The problem at this site on a PaaI family thioesterase from Paracoccaceae was one of mixed chemistry. Its strands and adjoining loops set aliphatic and aromatic side chains next to charged ones, so a binder had to cover greasy surface while accommodating the polar groups around it. All structures and binding changes described here were computed from modelled interfaces, and none was measured.

Target sequence: MTLATPPVTPPAPTPDMRGFGDYVGTRTIAIRPNWGLVELDLDAWHLNGIPTVHGGVLLTLLDHACGAALTHGSDKALGRAAVTLSLNASFVRGVTGGKIFGIGTCVKRGRSIAFCDAQVEDETGRLIAKASGSFKMMK

Starting minibinder: MSEEEREELRREVMELLDEAAELTRRYLREMPGIKSEEALEDARLFLRVVERLQRMYARGEATGAAVVIRRMLRESIEEIEEAMQ

Predicted structure:
């Protein structure tokens, strides 16, 4: 006899969500020029069937951290929008719950294309994932 | 991480936040006319971030990010001190 696990249901979208990142729950908590810190509070619906955090969730956090690193002036109205051109990630360690943090760094800002590194850490600073990517800066 | 380690880390971050705020306010007071307007605006941004983090820590809201925030604050304080020399 196998004990059944309760079903895991993601939250319903709300009208104030501004897209995929808000729905996943990634949230910028600090920025500096060329640097950003993004938080995700893991819920069961973020996990794959193993379970461990889904690679797509980690990619979302890494991408958001890169985007945060490209923001100037702290205010969204002052930041430039960016579109991901490439994001190459390595998933180093599994995690099943708690908070994880994306840390982004803009390592080169060209006229139209920027390059960022990012990593995901847990609360103790352990490396969960890392990435590098390129981004088209929009007007 | 043990509860003692979490509390020590929280205390350390709050001390660094106070130090960063004081240092950045001094920078903004002393460096106009010396540093570019861009550098001054970056410092104003940093001060707003530090003050927001101070409020979050006073409410107990940001304790999970303490390791990352400690690292960022140490690096930022060093950078600002160097820039003021």
């Amino acid at each position: 006899m196998t004990l059944a696990t309760p079903p895991v249901t993601p939250p319903a979208p709300t009208p104030d969500m501004r897209g995929f990142g808000d729905y996943v729950g990634t949230r910028t908590i600090a920025i500096r020029p060329n640097w950003g810190l993004v938080e995700l509070d893991l819920d069961a619906w973020h996990l794959n069937g193993i379970p461990t955090v889904h690679g797509g969730v980690l990619l979302t956090l890494l991408d958001h951290a890169c985007g945060a690193a490209l923001t100037h002036g702290s205010d969204k109205a002052l930041g430039r929008a960016a579109v991901t051109l490439s994001l190459n990630a390595s998933f180093v360690r599994g995690v099943t719950g708690g908070k994880i943090f994306g840390i982004g760094t803009c390592v080169k800002r060209g006229r139209s294309i920027a390059f960022c590194d990012a990593q995901v850490e847990d609360e103790t600073g352990r490396l969960i994932a890392k990435a590098s990517g390129s981004f088209k800066m929009m007007k | 991480m043990s509860e003692e380690e979490r509390e020590e880390l929280r205390r350390e971050v709050m001390e660094l936040l106070d130090e960063a705020a004081e240092l950045t306010r001094r920078y903004l007071r002393e460096m106009p006319g010396i540093k570019s307007e861009e550098a001054l605006e970056d410092a104003r941004l940093f001060l707003r971030v530090v003050e927001r983090l101070q409020r979050m820590y006073a409410r107990g809201e940001a304790t999970g990010a303490a390791v990352v925030i400690r690292r960022m604050l140490r690096e930022s304080i060093e950078e600002i001190e160097e820039a003021m020399q």

The starting binder presented its second helix to target residues Ile29 through Pro33, and its third to Arg32, Trp35, Leu37 and Ile103. Its salt bridges included Arg6 with target Glu123 and Arg71 with target Glu121. Every replacement below was in the binder, and each design was built on and compared with the best design so far.

Leu45Pro was expected to strengthen the complex. In the second helix, leucine had rested against target Ile31, whereas proline lay against Pro33. The binder also lost the contacts of Asp42 with target Pro33 and of Val49 with target Ala30. Proline usually strains a helix, and these contacts did not explain the gain, but Pro45 was carried forward.

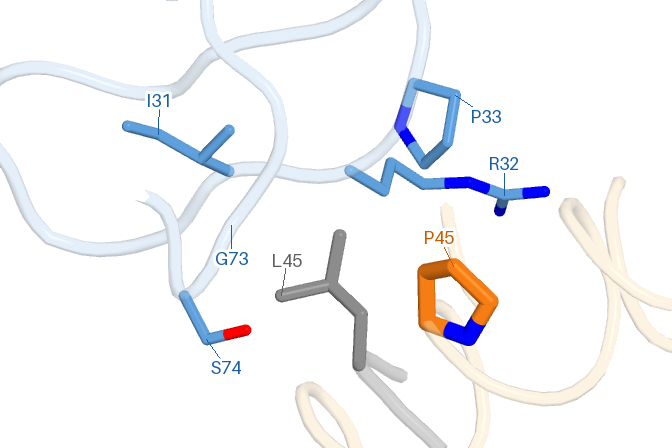
Leu45Pro near target Ile31, Arg32, Pro33 and Gly73, with the old side chain gray, the new one orange and target residues blue. Throughout, dashed lines are the polar contacts of just the one model drawn; some don't hold up in repeat predictions, and the text doesn't count them.

When Ala62Thr was introduced, the modelled complex was weaker. This loop alanine had only grazed target Ile29, and threonine made no lasting contact. Elsewhere, binder Asp42 and Pro45 gained contacts with target Pro33 and Gly73, respectively. A β-branched residue may have suited the loop poorly, though the contacts gave no clear cause. Ala62 stayed.

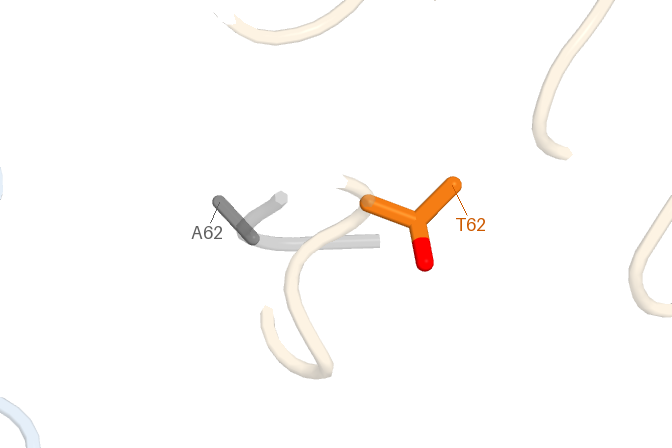
Ala62Thr, with the old binder laid onto the new pose and no target residue near enough to draw.

The model estimated that Ile69Lys greatly diminished binding. Isoleucine in the third helix had lain against target Leu37; with lysine, the binder could not be placed reliably, leaving its contacts unknown. Forcing a charge against a hydrophobic patch was a plausible cause. Ile69 was retained.

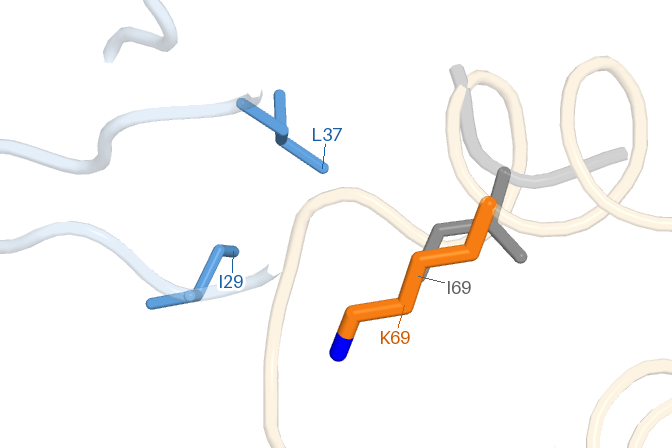
Ile69Lys with target Ile29 and Leu37.

In a word, the prediction for Val49Thr was better. Valine in the second helix had been touching target Arg32. Threonine instead sat against Ile31 and hydrogen-bonded to its backbone, while binder Asp42 regained target Pro33 and Leu53 reached target Ala30. Threonine has nearly valine's shape but carries a hydroxyl, which probably helped by satisfying an exposed backbone group on the strand. This became the best design so far.

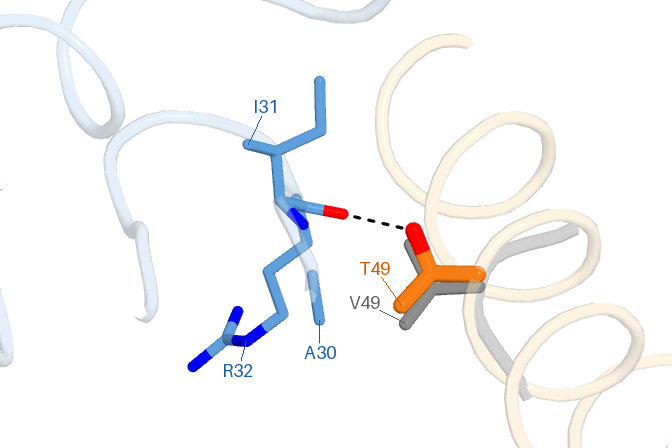
Val49Thr beside target Ala30, Ile31 and Arg32.

For Asp42Met+Arg71Met, the predicted outcome was a large loss of affinity. At position 42 in the second helix, methionine preserved the contact with target Pro33 but gave up aspartate's hydrogen bond to His72. At position 71 in the third helix, the salt bridge to target Glu121 disappeared with nothing stable in its place. Leaving that carboxylate unpaired could have been costly, but the two effects could not be separated here. Neither replacement was kept.

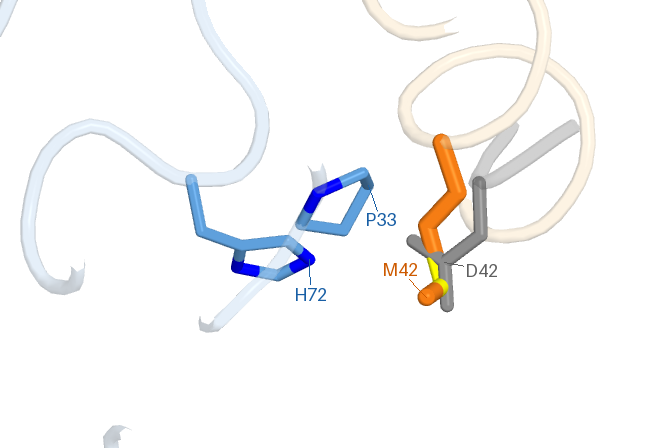
Asp42Met with target Pro33 and His72.

One would expect the Met72Phe design to bind more weakly than the best design so far. Both side chains reached from the third helix to target Arg32 and Trp35, so the partners alone did not account for the difference. Flexible methionine may have fitted against them more closely than a rigid ring could, and it remained.

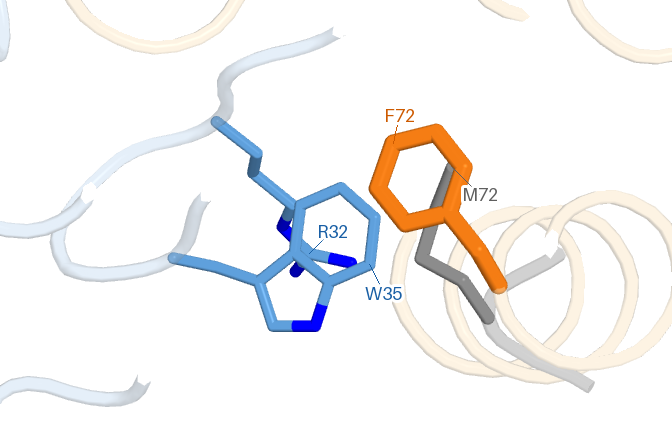
Met72Phe next to target Arg32 and Trp35.

Val67Glu was expected to weaken the complex severely. Valine, in the third helix, had nestled against target Thr124. Glutamate hardly reached that residue, and binder Arg6 lost its salt bridge to target Glu123. The likely trouble was exchanging a nonpolar contact for a negative charge beside an already acidic loop. Val67 was kept.

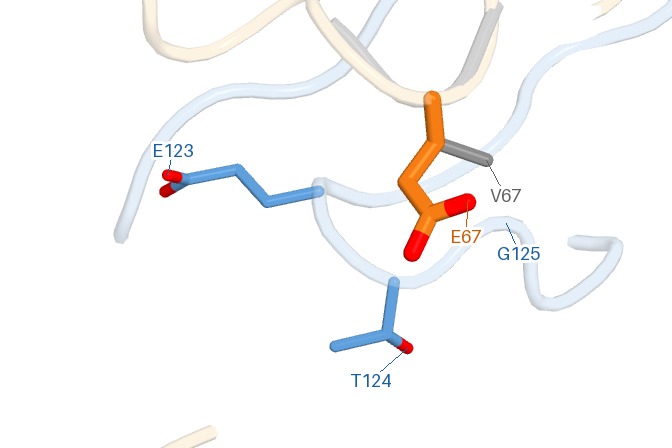
Val67Glu beside target Glu123, Thr124 and Gly125.

With Met56Phe introduced, the computed complex was much weaker. Methionine in the second helix had merely brushed target Ile29. Phenylalanine found no consistent partner, and binder Leu53 came away from target Ala30. Such a large penalty at a marginal contact suggested that the ring disturbed how the helix sat, and the replacement was dropped.

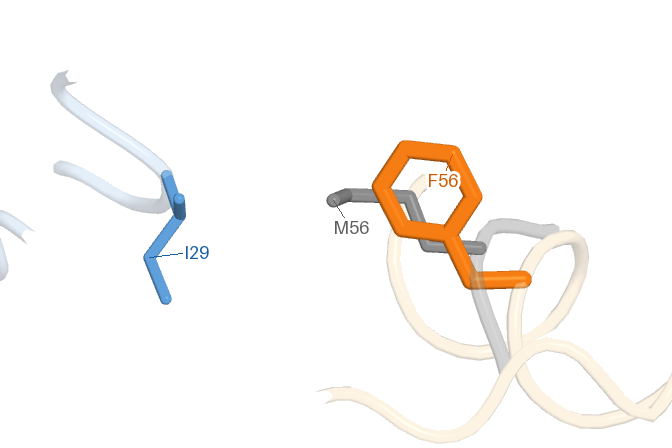
Met56Phe near target Ile29.

Our model estimated that Asp42Glu left binding about the same. The longer acid still touched target Pro33 but lacked the hydrogen bond to His72. That bond therefore seemed to matter little, and its loss alone was unlikely to explain the earlier double replacement. Asp42 stayed.

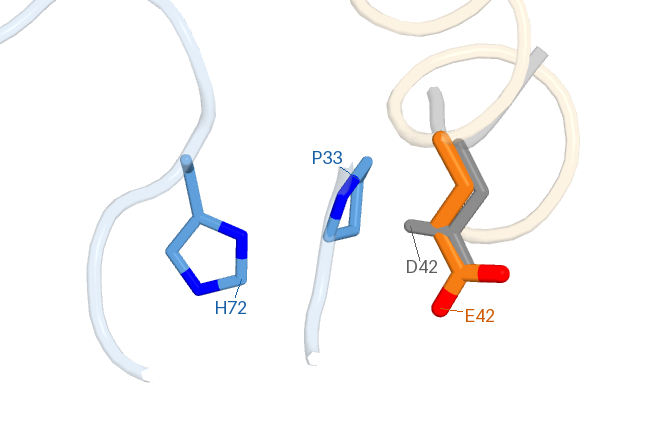
Asp42Glu with target Pro33 and His72.

The computed verdict on Ser76Tyr was worse. By this stage, serine in the third helix only skimmed target Arg32, and tyrosine did no more. An aromatic ring can stack against arginine, but this one apparently added bulk without doing so. The contacts left the loss unexplained, and serine was retained.

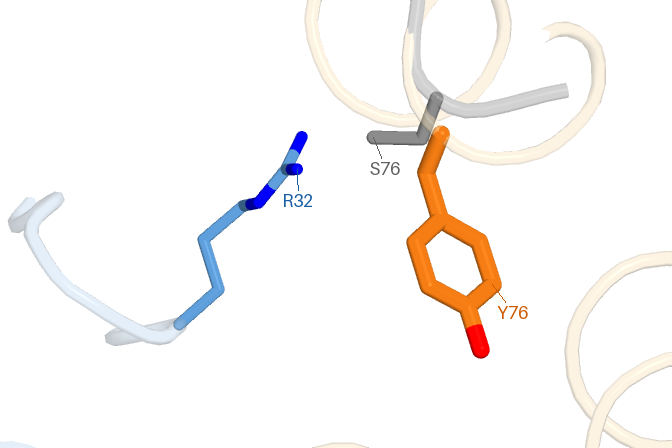
Ser76Tyr near target Arg32.

For Pro45Phe+Val68Ile, the prediction was a gain of affinity. Proline had touched only target Pro33, while phenylalanine spread across Ile31, Arg32, Pro33, His72 and Gly73. In the third helix, isoleucine kept valine's contacts with target Leu37 and Ile103 and extended to Phe101 and Glu121. Both plausibly buried more surface, and removing proline may also have steadied the second helix. Neither could be credited alone, and both were carried forward.

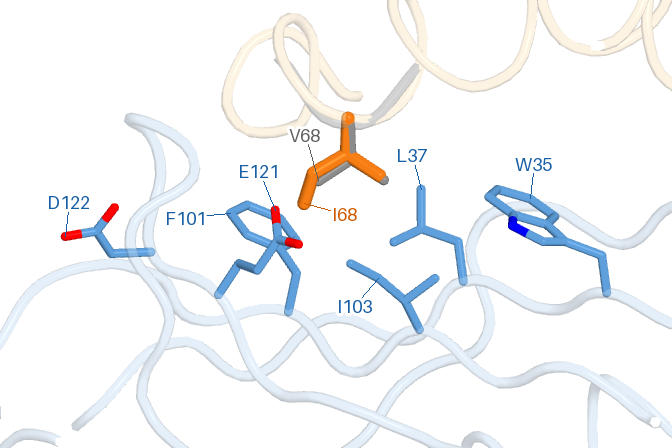
Val68Ile among target Trp35, Leu37, Phe101, Ile103 and Glu121.

One would expect the Gly64Asn design to bind about as tightly as the best design so far. The loop glycine had made only glancing contact with target Phe101 and Glu123. Asparagine lay against Lys99 and Glu123 and hydrogen-bonded to the latter, while binder Ile68 lost touch with target Glu121. The new bond may have done little more than substitute for bonds to water. Gly64 remained.

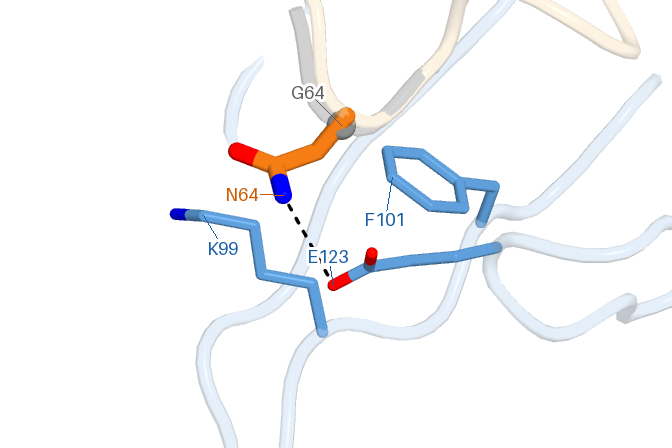
Gly64Asn with target Lys99, Phe101 and Glu123.

Ala65Leu was expected to weaken the complex sharply. Alanine in the same loop had rested on target Phe101, and leucine reached Ile29 and Leu37 as well. Binder Met56 gained contact with target Ile29, while Ile68 again lost Glu121. Touching more residues did not mean fitting better: the larger side chain may have wedged the surfaces out of alignment. Alanine stayed.

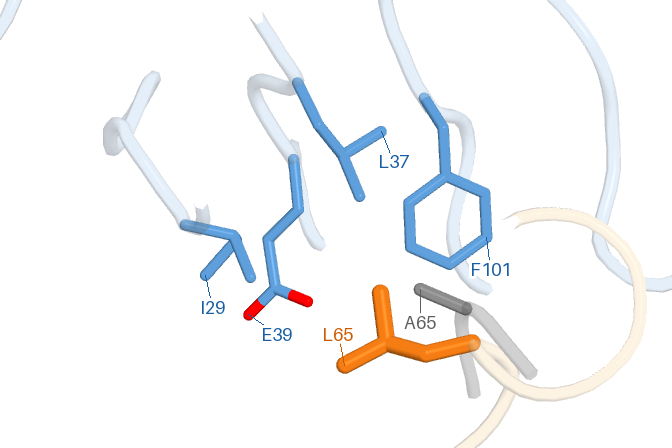
Ala65Leu among target Ile29, Leu37, Glu39 and Phe101.

When Asp42Ile was introduced, the predicted complex was weaker. Aspartate had been lying against target Pro33, and isoleucine held no lasting contact. Since glutamate had kept that contact and been tolerated, the position seemed to suit an acidic residue able to reach Pro33. The replacement was discarded.

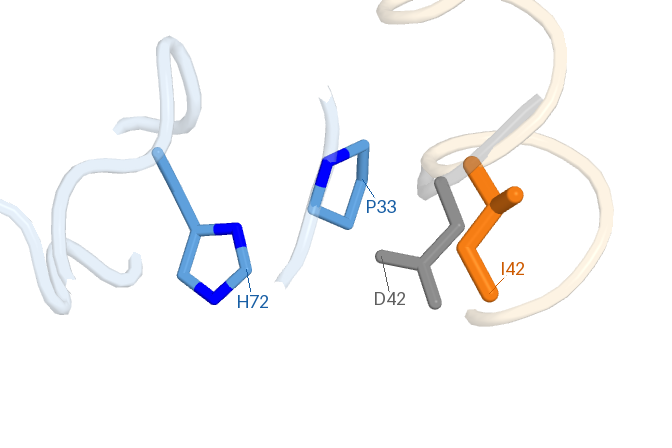
Asp42Ile near target Pro33 and His72.

The model estimated that Arg48Gln did not appreciably change binding. Arginine in the second helix had hydrogen-bonded to the backbone of target Gly73, and glutamine made no persistent contact. A bond from so long and mobile a side chain was perhaps worth little. Arg48 was left in place.

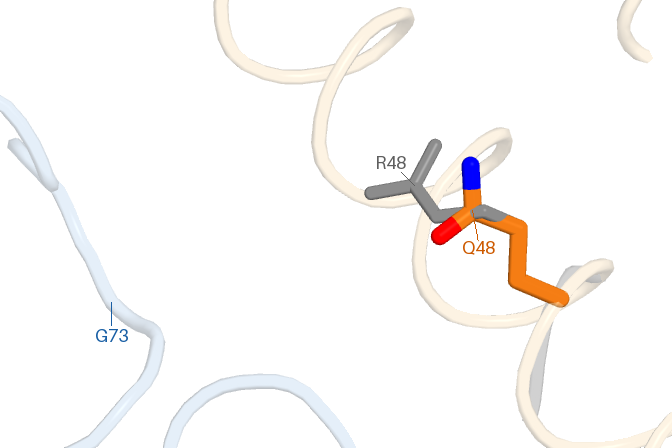
Arg48Gln near target Gly73.

Put briefly, the prediction for Ile68Leu was far worse. Both isomers contacted target Leu37, Phe101, Ile103 and Glu121, so the identity of the partners explained nothing. Shape was the likely difference, with β-branched isoleucine fitting this spot in a way that leucine could not. Ile68 was retained.

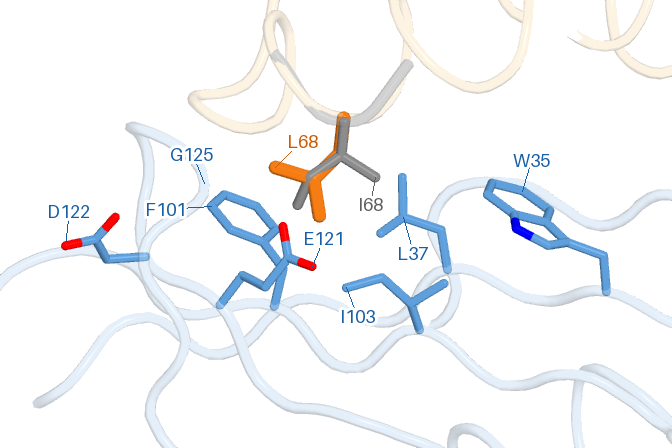
Ile68Leu among target Trp35, Leu37, Phe101, Ile103 and Glu121.

The best design overall was the one reached with Pro45Phe+Val68Ile, which differed from the start by Leu45Phe+Val49Thr+Val68Ile. It was predicted to bind far better than the starting binder, through a confidently modelled interface.

Final minibinder: MSEEEREELRREVMELLDEAAELTRRYLREMPGIKSEEALEDARFFLRTVERLQRMYARGEATGAAVIIRRMLRESIEEIEEAMQ

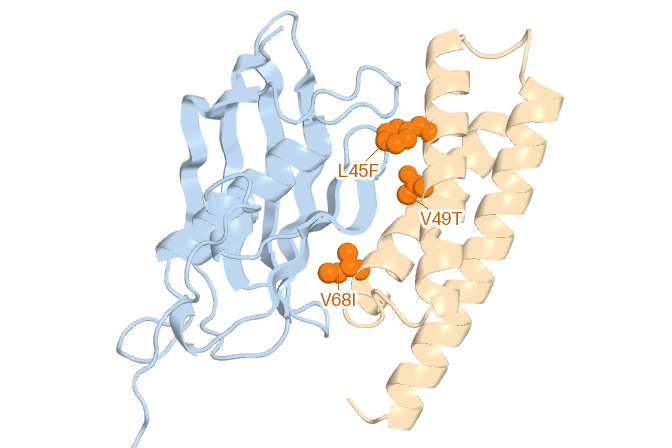
The whole final complex, with the target pale blue, the binder pale orange and the side chains that differ from the start as orange spheres.

Against this target, the predictions favored closely fitted nonpolar side chains with a few well-placed polar groups. On the binder's second helix, that meant threonine at 49 to bond with the target Ile31 backbone, and an acid at 42 beside target Pro33. Phenylalanine at 45, spanning target Ile31 to Pro33 and the His72 loop, was favored together with isoleucine at 68 over target Leu37, Phe101 and Ile103. Around the latter, the model preferred small Ala65 on target Phe101, nonpolar Val67 on Thr124, hydrophobic Ile69 on Leu37 and flexible Met72 against Arg32 and Trp35. The salt bridges from binder Arg6 and Arg71 to target Glu123 and Glu121 looked worth preserving, though neither was tested alone, whereas hydrogen bonds from positions 42, 48 and 64 made little predicted difference. The replacements to avoid, by these predictions, were charges at 67 and 69, leucine at 68, isoleucine at 42, and bulkier side chains at 56, 62, 65, 72 and 76.